# Tuning a minibinder against NADH dehydrogenase assembly factor 3

The target was NADH dehydrogenase [ubiquinone] 1 alpha subcomplex assembly factor 3 from Hyphomicrobiales, or possibly one domain of it. The site combined a helical surface with neighbouring strands and loops, and a 94-residue minibinder faced it mainly through a β-sheet. All structures and binding effects described here were computed, not measured.

Target sequence: MADPASAPFLPRQVPIEGYSERFFHFAGMSHAGSILALPSGIRPWSVETFAQLTTSALAPILAEAKALDLLFIGTGRDPAHLPDLQKQALRAAGLRFELMPTPSATATYNVLLGEGRRVAAALIAY

Starting binder: MLREALRRRFRRLRESPGYASMSMKFRLPNGTVVYVILFKMRRSDGSFSAELGVIAFDADGSAVASEFLEFDADDFDGFLRAVREVVRRIEELQ

This is the structural model for those sequences.
Amino acid sequence: MADPASAPFLPRQVPIEGYSERFFHFAGMSHAGSILALPSGIRPWSVETFAQLTTSALAPILAEAKALDLLFIGTGRDPAHLPDLQKQALRAAGLRFELMPTPSATATYNVLLGEGRRVAAALIAY
Amino acid sequence: MLREALRRRFRRLRESPGYASMSMKFRLPNGTVVYVILFKMRRSDGSFSAELGVIAFDADGSAVASEFLEFDADDFDGFLRAVREVVRRIEELQ
């Protein structure tokens, strides 16, 4: 049975063709706000600022960790460092991760997705 | 040659009306895999920013470099400075 609470904008990953002024563009759509691009699809993400990136906010990502080799976290405008709790949660799931500003994370996700890599992006809009 | 390939990509990137992204992938003799990524995005004032970055993974798959350099998309000197830094960073990986 499908989980209706986790229904994505798209049921699969696609390149995120653009990002400008809090809008992500993908598959002919535009979305204002943060997104997750996970193996199960692209969906809205409740994290609006990096300070809101708690371990509970990571739950949707951690639920799909076995389908992933690498996570790119788009930190918004400025670089940021994960607190130890969030690092430990990702490491405990066996998930490698890289933090970078959101435009860089978007571009990197697109490149590695196009290479057939098992990647995800968690992108904070700014 | 990396400089020439990046110059060709920068010319094409500038012709794009909006967001554009281009990349190159290669392997160093020590097994490190390097991605060089060039992209452009529109700012709210209608101007464009561009970024040139390097992301590298060693033979074990661990990230060993992750760096992006921002410049104005119409700034050829900024692009050339970014290319010099990316070349230097790649040389440090070998």

Each step was built on, and compared with, the best design so far, called the current lead. Substitutions always refer to the binder.

## The central strands and the target helix

The S44->N and I55->Q pair was predicted to hurt binding. In a binder loop, S44 had rested against target E21, which asparagine only grazed. On strand 3, glutamine still met target T108, but put a polar amide where a hydrocarbon had been. Either change could have been responsible, and the starting design remained the lead.

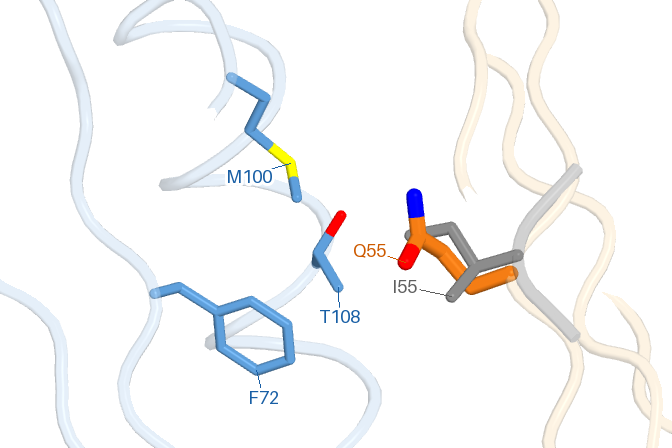
I55->Q beside target F72, M100 and T108, with the old side chain in gray, the new one in orange and target residues in blue. Here and below, any dashes link polar atoms that lie close in one sampled model; the text counts only contacts that most of the models share.

When Y35->R and F39->M were applied on strand 2, modelled binding weakened greatly. Binder Y35 had covered target V111, L112 and E115 and hydrogen-bonded to R117, while binder F39 had covered target P103, S104 and A107. The variant could not be placed reliably on the target. Trading two rings for flexible chains may have removed too much packing, though neither substitution could be singled out.

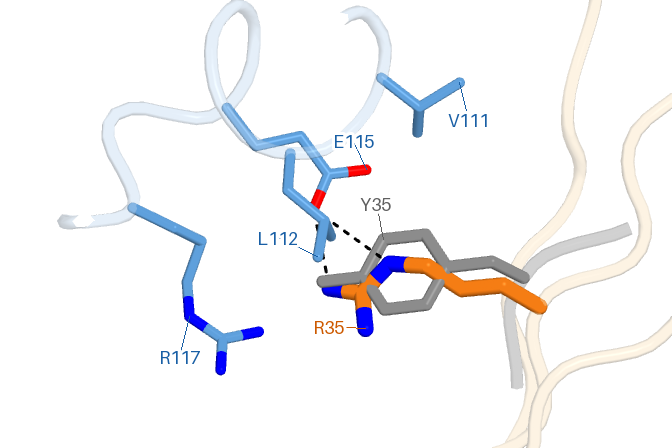
Y35->R with target V111, L112, E115 and R117.

The variant with I37->L and I55->L was expected to lose much of its affinity. Binder I37, on strand 2, had lain against target T108 and V111, and binder I55 against T108. Again no dependable complex emerged. Leucine is as hydrophobic as isoleucine but branches farther from the backbone and favors strands less, so shape may have mattered.

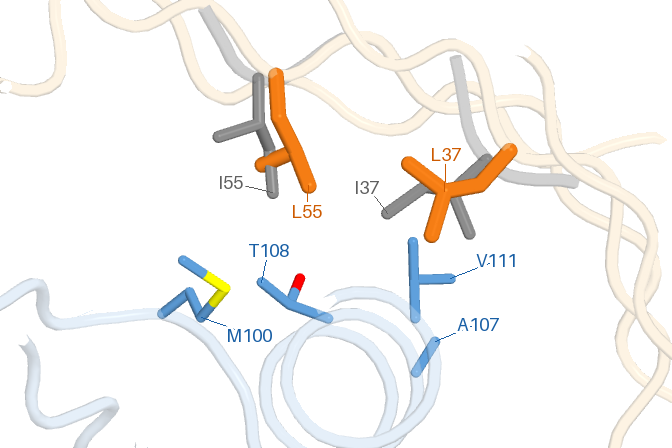
I37->L and I55->L near target M100, A107, T108 and V111.

## Around the target's R96 to M100 strand

The S66->K substitution on strand 4 was predicted to help binding. Serine had scarcely reached target E98 and M100. Lysine lay along both, formed a salt bridge with E98 and hydrogen-bonded to the backbone of target L99. Its length and charged tip apparently suited this surface, outweighing a lost contact between binder S44 and target E21. This design became the current lead.

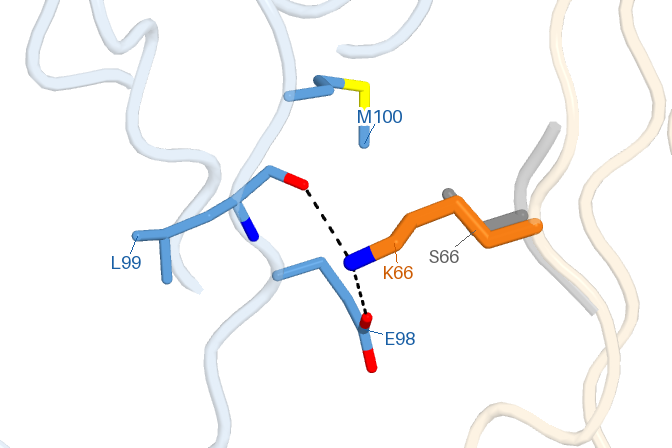
S66->K with target E98, L99 and M100.

With G61->D in a binder loop, computed binding stayed about the same. Aspartate kept glycine's backbone hydrogen bond to target R96 and added salt bridges to target R96 and R117. Exposed charges give up favorable hydration when they pair, which may explain the lack of benefit. The substitution was not kept.

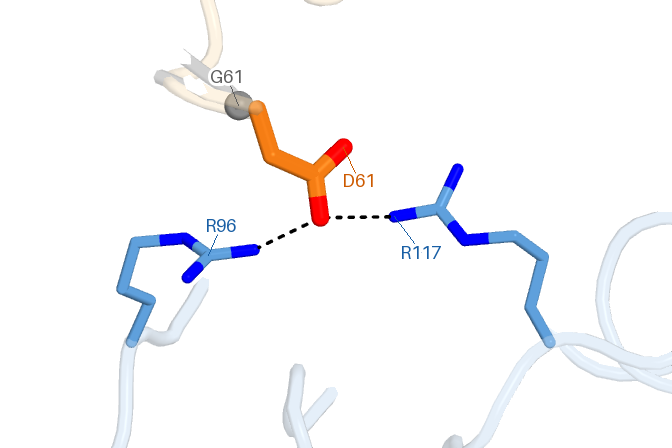
G61->D with target R96 and R117.

The F39->M and F68->H variant lost predicted affinity. Binder M39 held target P103 and A107 but no longer reached S104. On strand 4, F68 had met target M100 and S104, whereas histidine met only M100. Binder D60 also lost its backbone hydrogen bond to target R96. Thinner packing around target S104 was a plausible cause, and the lead stood.

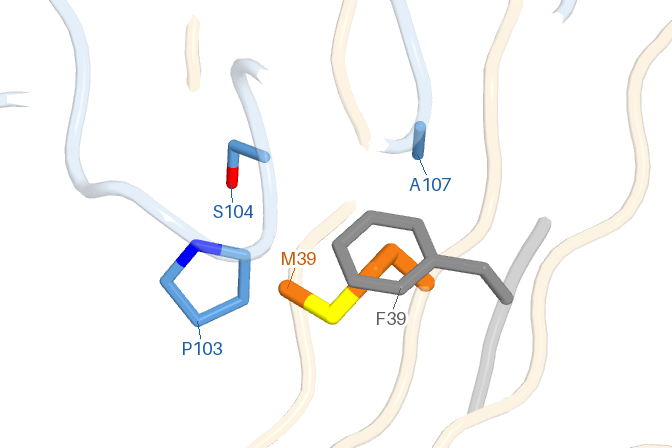
F39->M with target P103, S104 and A107.

## Polar positions and the rim of the site

Together, R42->L and E51->H were predicted to help binding, and both entered the current lead. On strand 2, leucine only brushed target S20, as arginine had. On strand 3, histidine gave up glutamate's hydrogen bond to target S104 and found no stable partner, while binder F68 slipped off target M100. These contacts did not explain the gain.

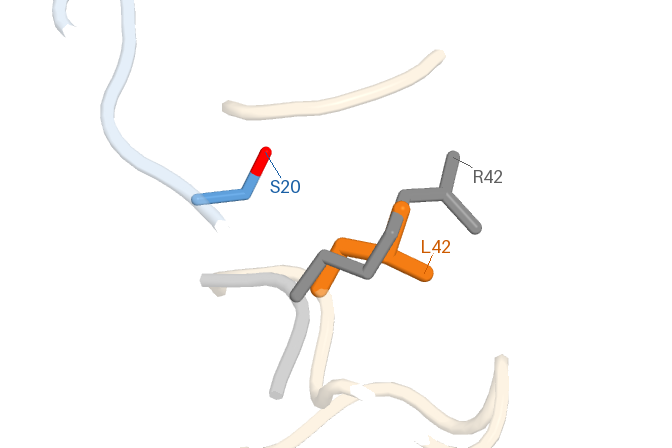
R42->L beside target S20.

When S23->H and K25->R were applied on strand 1, modelled binding was essentially unchanged. Histidine kept serine's contact with target V111 and added a hydrogen bond to target E115. Arginine preserved lysine's salt bridge to E115 but not its packing there. Either positive side chain seemed acceptable, and the pair was set aside.

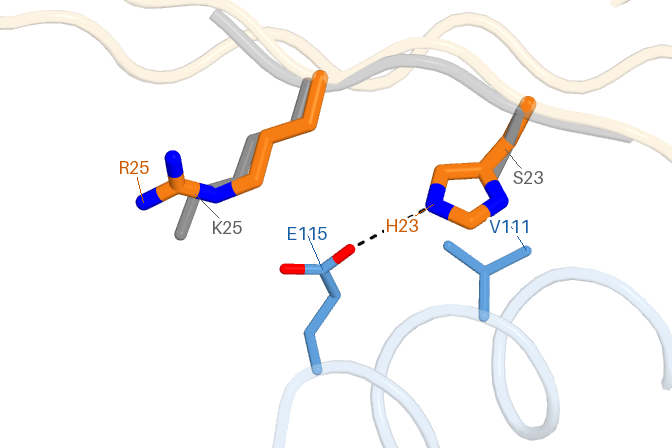
S23->H and K25->R with target V111 and E115.

The A63->L variant was expected to match the affinity of the current lead, and was not adopted. Both side chains at this loop position leaned on target E98. Binder F57 gained contact with target R117, but binder I37 left target T108 and binder D60 lost its bond to target R96. The extra bulk appeared merely to redistribute contacts.

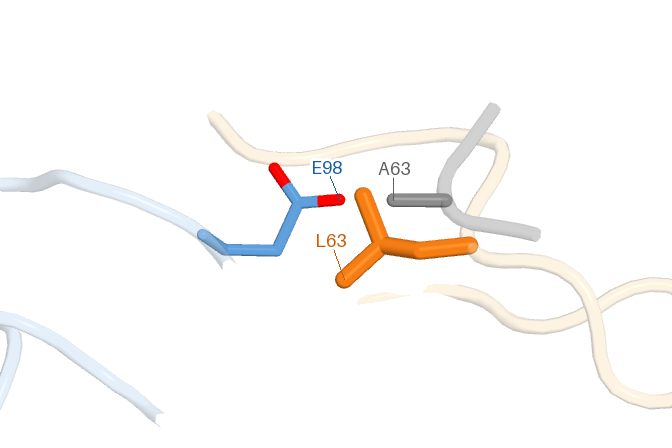
A63->L beside target E98.

The K25->E substitution was predicted to hurt binding severely. Lysine had packed against target E115 and formed a salt bridge with it, whereas glutamate placed a negative charge beside another. Since this change came alone, and arginine had been tolerated, the likely requirement was a positive charge facing E115.

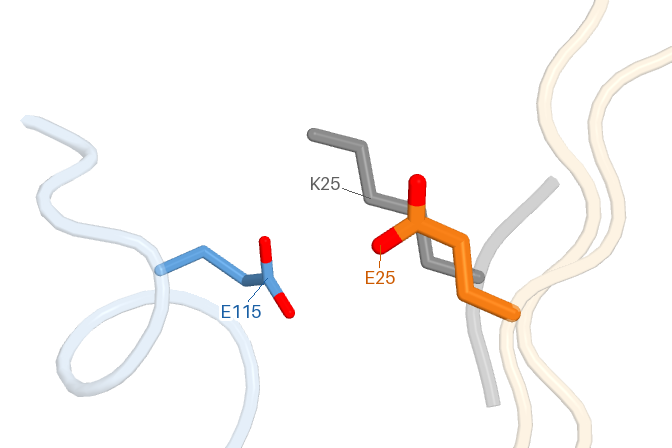
K25->E beside target E115.

When I37->L was combined with D60->E, computed binding weakened sharply. Leucine kept target V111 but lost T108. In the binder loop, glutamate lost the backbone hydrogen bond to target R96 and hardly met that residue. This second large loss involving I37->L cast suspicion on it, although it was never tested alone.

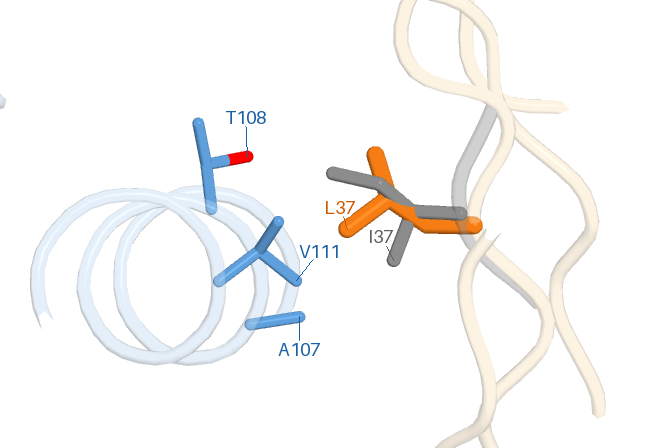
I37->L near target A107, T108 and V111.

## The binder's loops and the sheet beside them

The Y19->K and K66->W variant kept roughly the predicted affinity of the current lead, and was not carried forward. Binder Y19, in a loop, had rested on target E17 and G18, while lysine only skimmed E17. Tryptophan at 66 gave up the salt bridge and the bond to target L99, yet hydrogen-bonded to target E98 and packed on M100. Reaching those two residues may have mattered more than charge, though the paired changes could have offset each other.

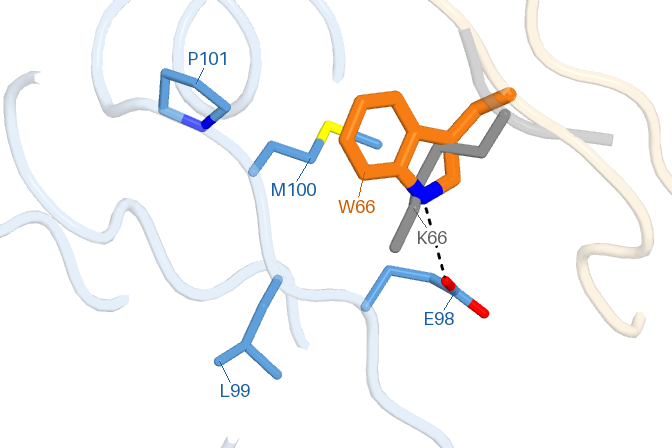
K66->W with target E98, L99, M100 and P101.

The Y19->P and V83->A pair was predicted to help binding, and this design became the current lead. Proline dropped tyrosine's contacts with target E17 and G18, and binder position 83, in helix 2, had no lasting target contact before or after. Binder F68 regained target M100, while binder Y35 lost its hydrogen bond to target R117. Proline may have stiffened the loop, but the contacts offered no clear explanation.

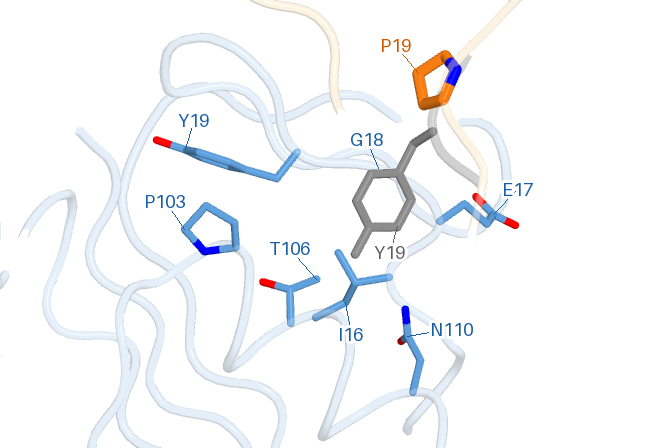
Y19->P near target I16, E17, G18, Y19, P103, T106 and N110.

With F39->V, modelled binding persisted at about the same level, so the lead stood. Valine lost target S104 and only grazed P103 and A107. Binder M41 picked up target E21 and Y126, and binder Y35 hydrogen-bonded to target E115, while binder S23 and I37 left target V111. The interface seemed able to resettle without a ring at 39.

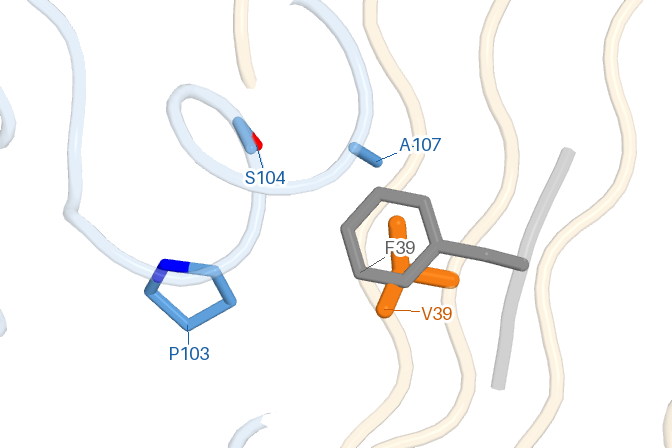
F39->V with target P103, S104 and A107.

## Along the hydrophobic face

The Y35->F and F57->Y variant was expected to lose a great deal of affinity. Phenylalanine at 35 kept the packing on target V111, L112 and E115. On strand 3, F57 had met target L70 and L112, but tyrosine met only L112, and binder S44, D60 and A63 also lost their contacts. A hydroxyl may have fitted poorly beside the two leucines, although the loss of the hydroxyl at 35 could not be excluded as a cause.

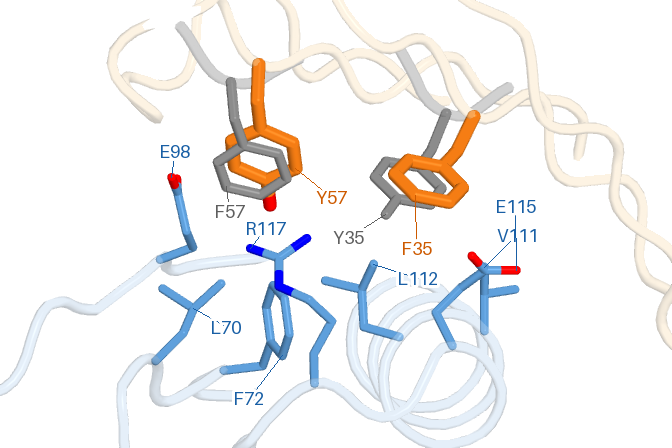
Y35->F and F57->Y with target L70, F72, E98, V111, L112, E115 and R117.

The Y35->H and M41->F pair on strand 2 was predicted to hurt binding. Histidine still met target V111, L112 and E115, and phenylalanine, like methionine, met target Y19 and P103. With the partners unchanged, the contacts left the loss unexplained. A smaller, more polar ring at 35 or a stiffer side chain at 41 may have fitted less well.

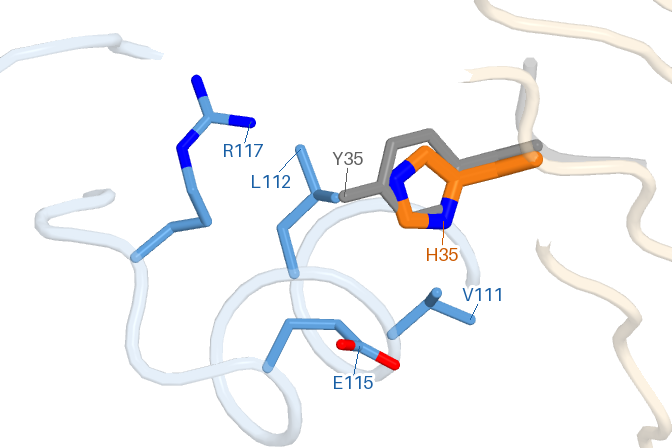
Y35->H with target V111, L112, E115 and R117.

When A63->V was applied, computed binding held about level. Valine leaned on target E98 as alanine had, and new contacts appeared from binder I55, F57 and G61 to target F72, R117 and R96, respectively. As with leucine, added size here brought no apparent benefit, and alanine stayed.

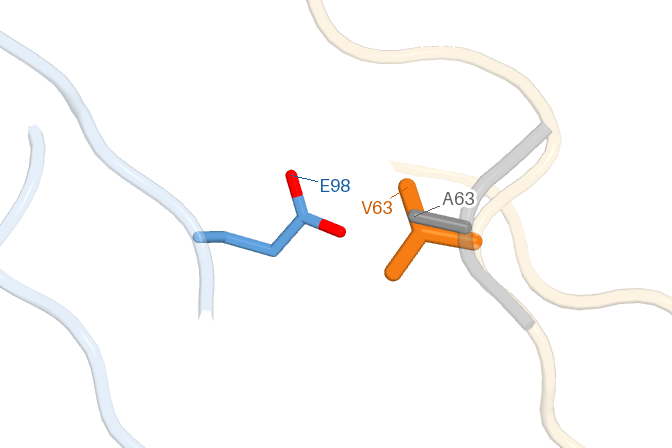
A63->V beside target E98.

The E15->A variant was expected to keep about the affinity of the current lead, and was not adopted. Neither side chain at this position in binder helix 1 engaged the target consistently, which fitted the neutral result, although binder G61 gained a backbone hydrogen bond to target R96.

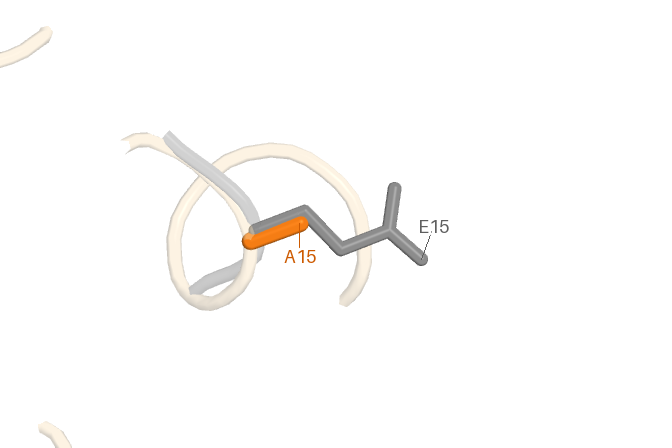
E15->A, with no target residue near enough to be shown.

## What the predictions favor across the interface

The best design carried Y19->P, R42->L, E51->H, S66->K and V83->A. It was predicted to bind far better than the starting design, with a confidently modelled interface.

Final binder: MLREALRRRFRRLRESPGPASMSMKFRLPNGTVVYVILFKMLRSDGSFSAHLGVIAFDADGSAVAKEFLEFDADDFDGFLRAAREVVRRIEELQ

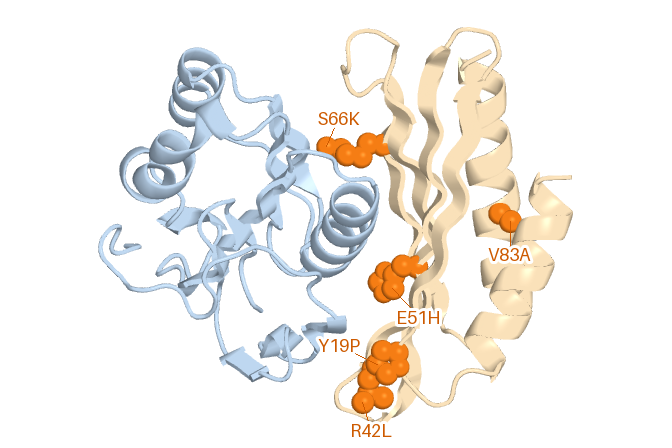
The final complex, with the target in pale blue, the binder in pale orange and side chains that differ from the start as orange spheres.

The predictions favored a hydrophobic sheet laid against the target helix. Binder Y35 covered target V111, L112 and E115, the β-branched I37 and I55 met T108, and F57 lay on L70 and L112. Binder F39, M41 and F68 extended this face around target P103 and S104, though valine could stand in at 39. Around that core, the models favored lysine or arginine at binder 25 opposite target E115, and a long side chain at 66, such as lysine, reaching target E98 and M100. At the rim, binder L42 and S44 hydrogen-bonded to target S20 and E21, and the binder D60 backbone to target R96.

The clearest thing to avoid was a negative charge at binder 25. Leucine at 37, tyrosine at 57 and replacements for Y35 or I55 also accompanied predicted losses, but always alongside another substitution. Extra salt bridges at 61 and extra bulk at 63 brought no computed gain, so this target appeared to reward well-fitted contacts more than additional ones.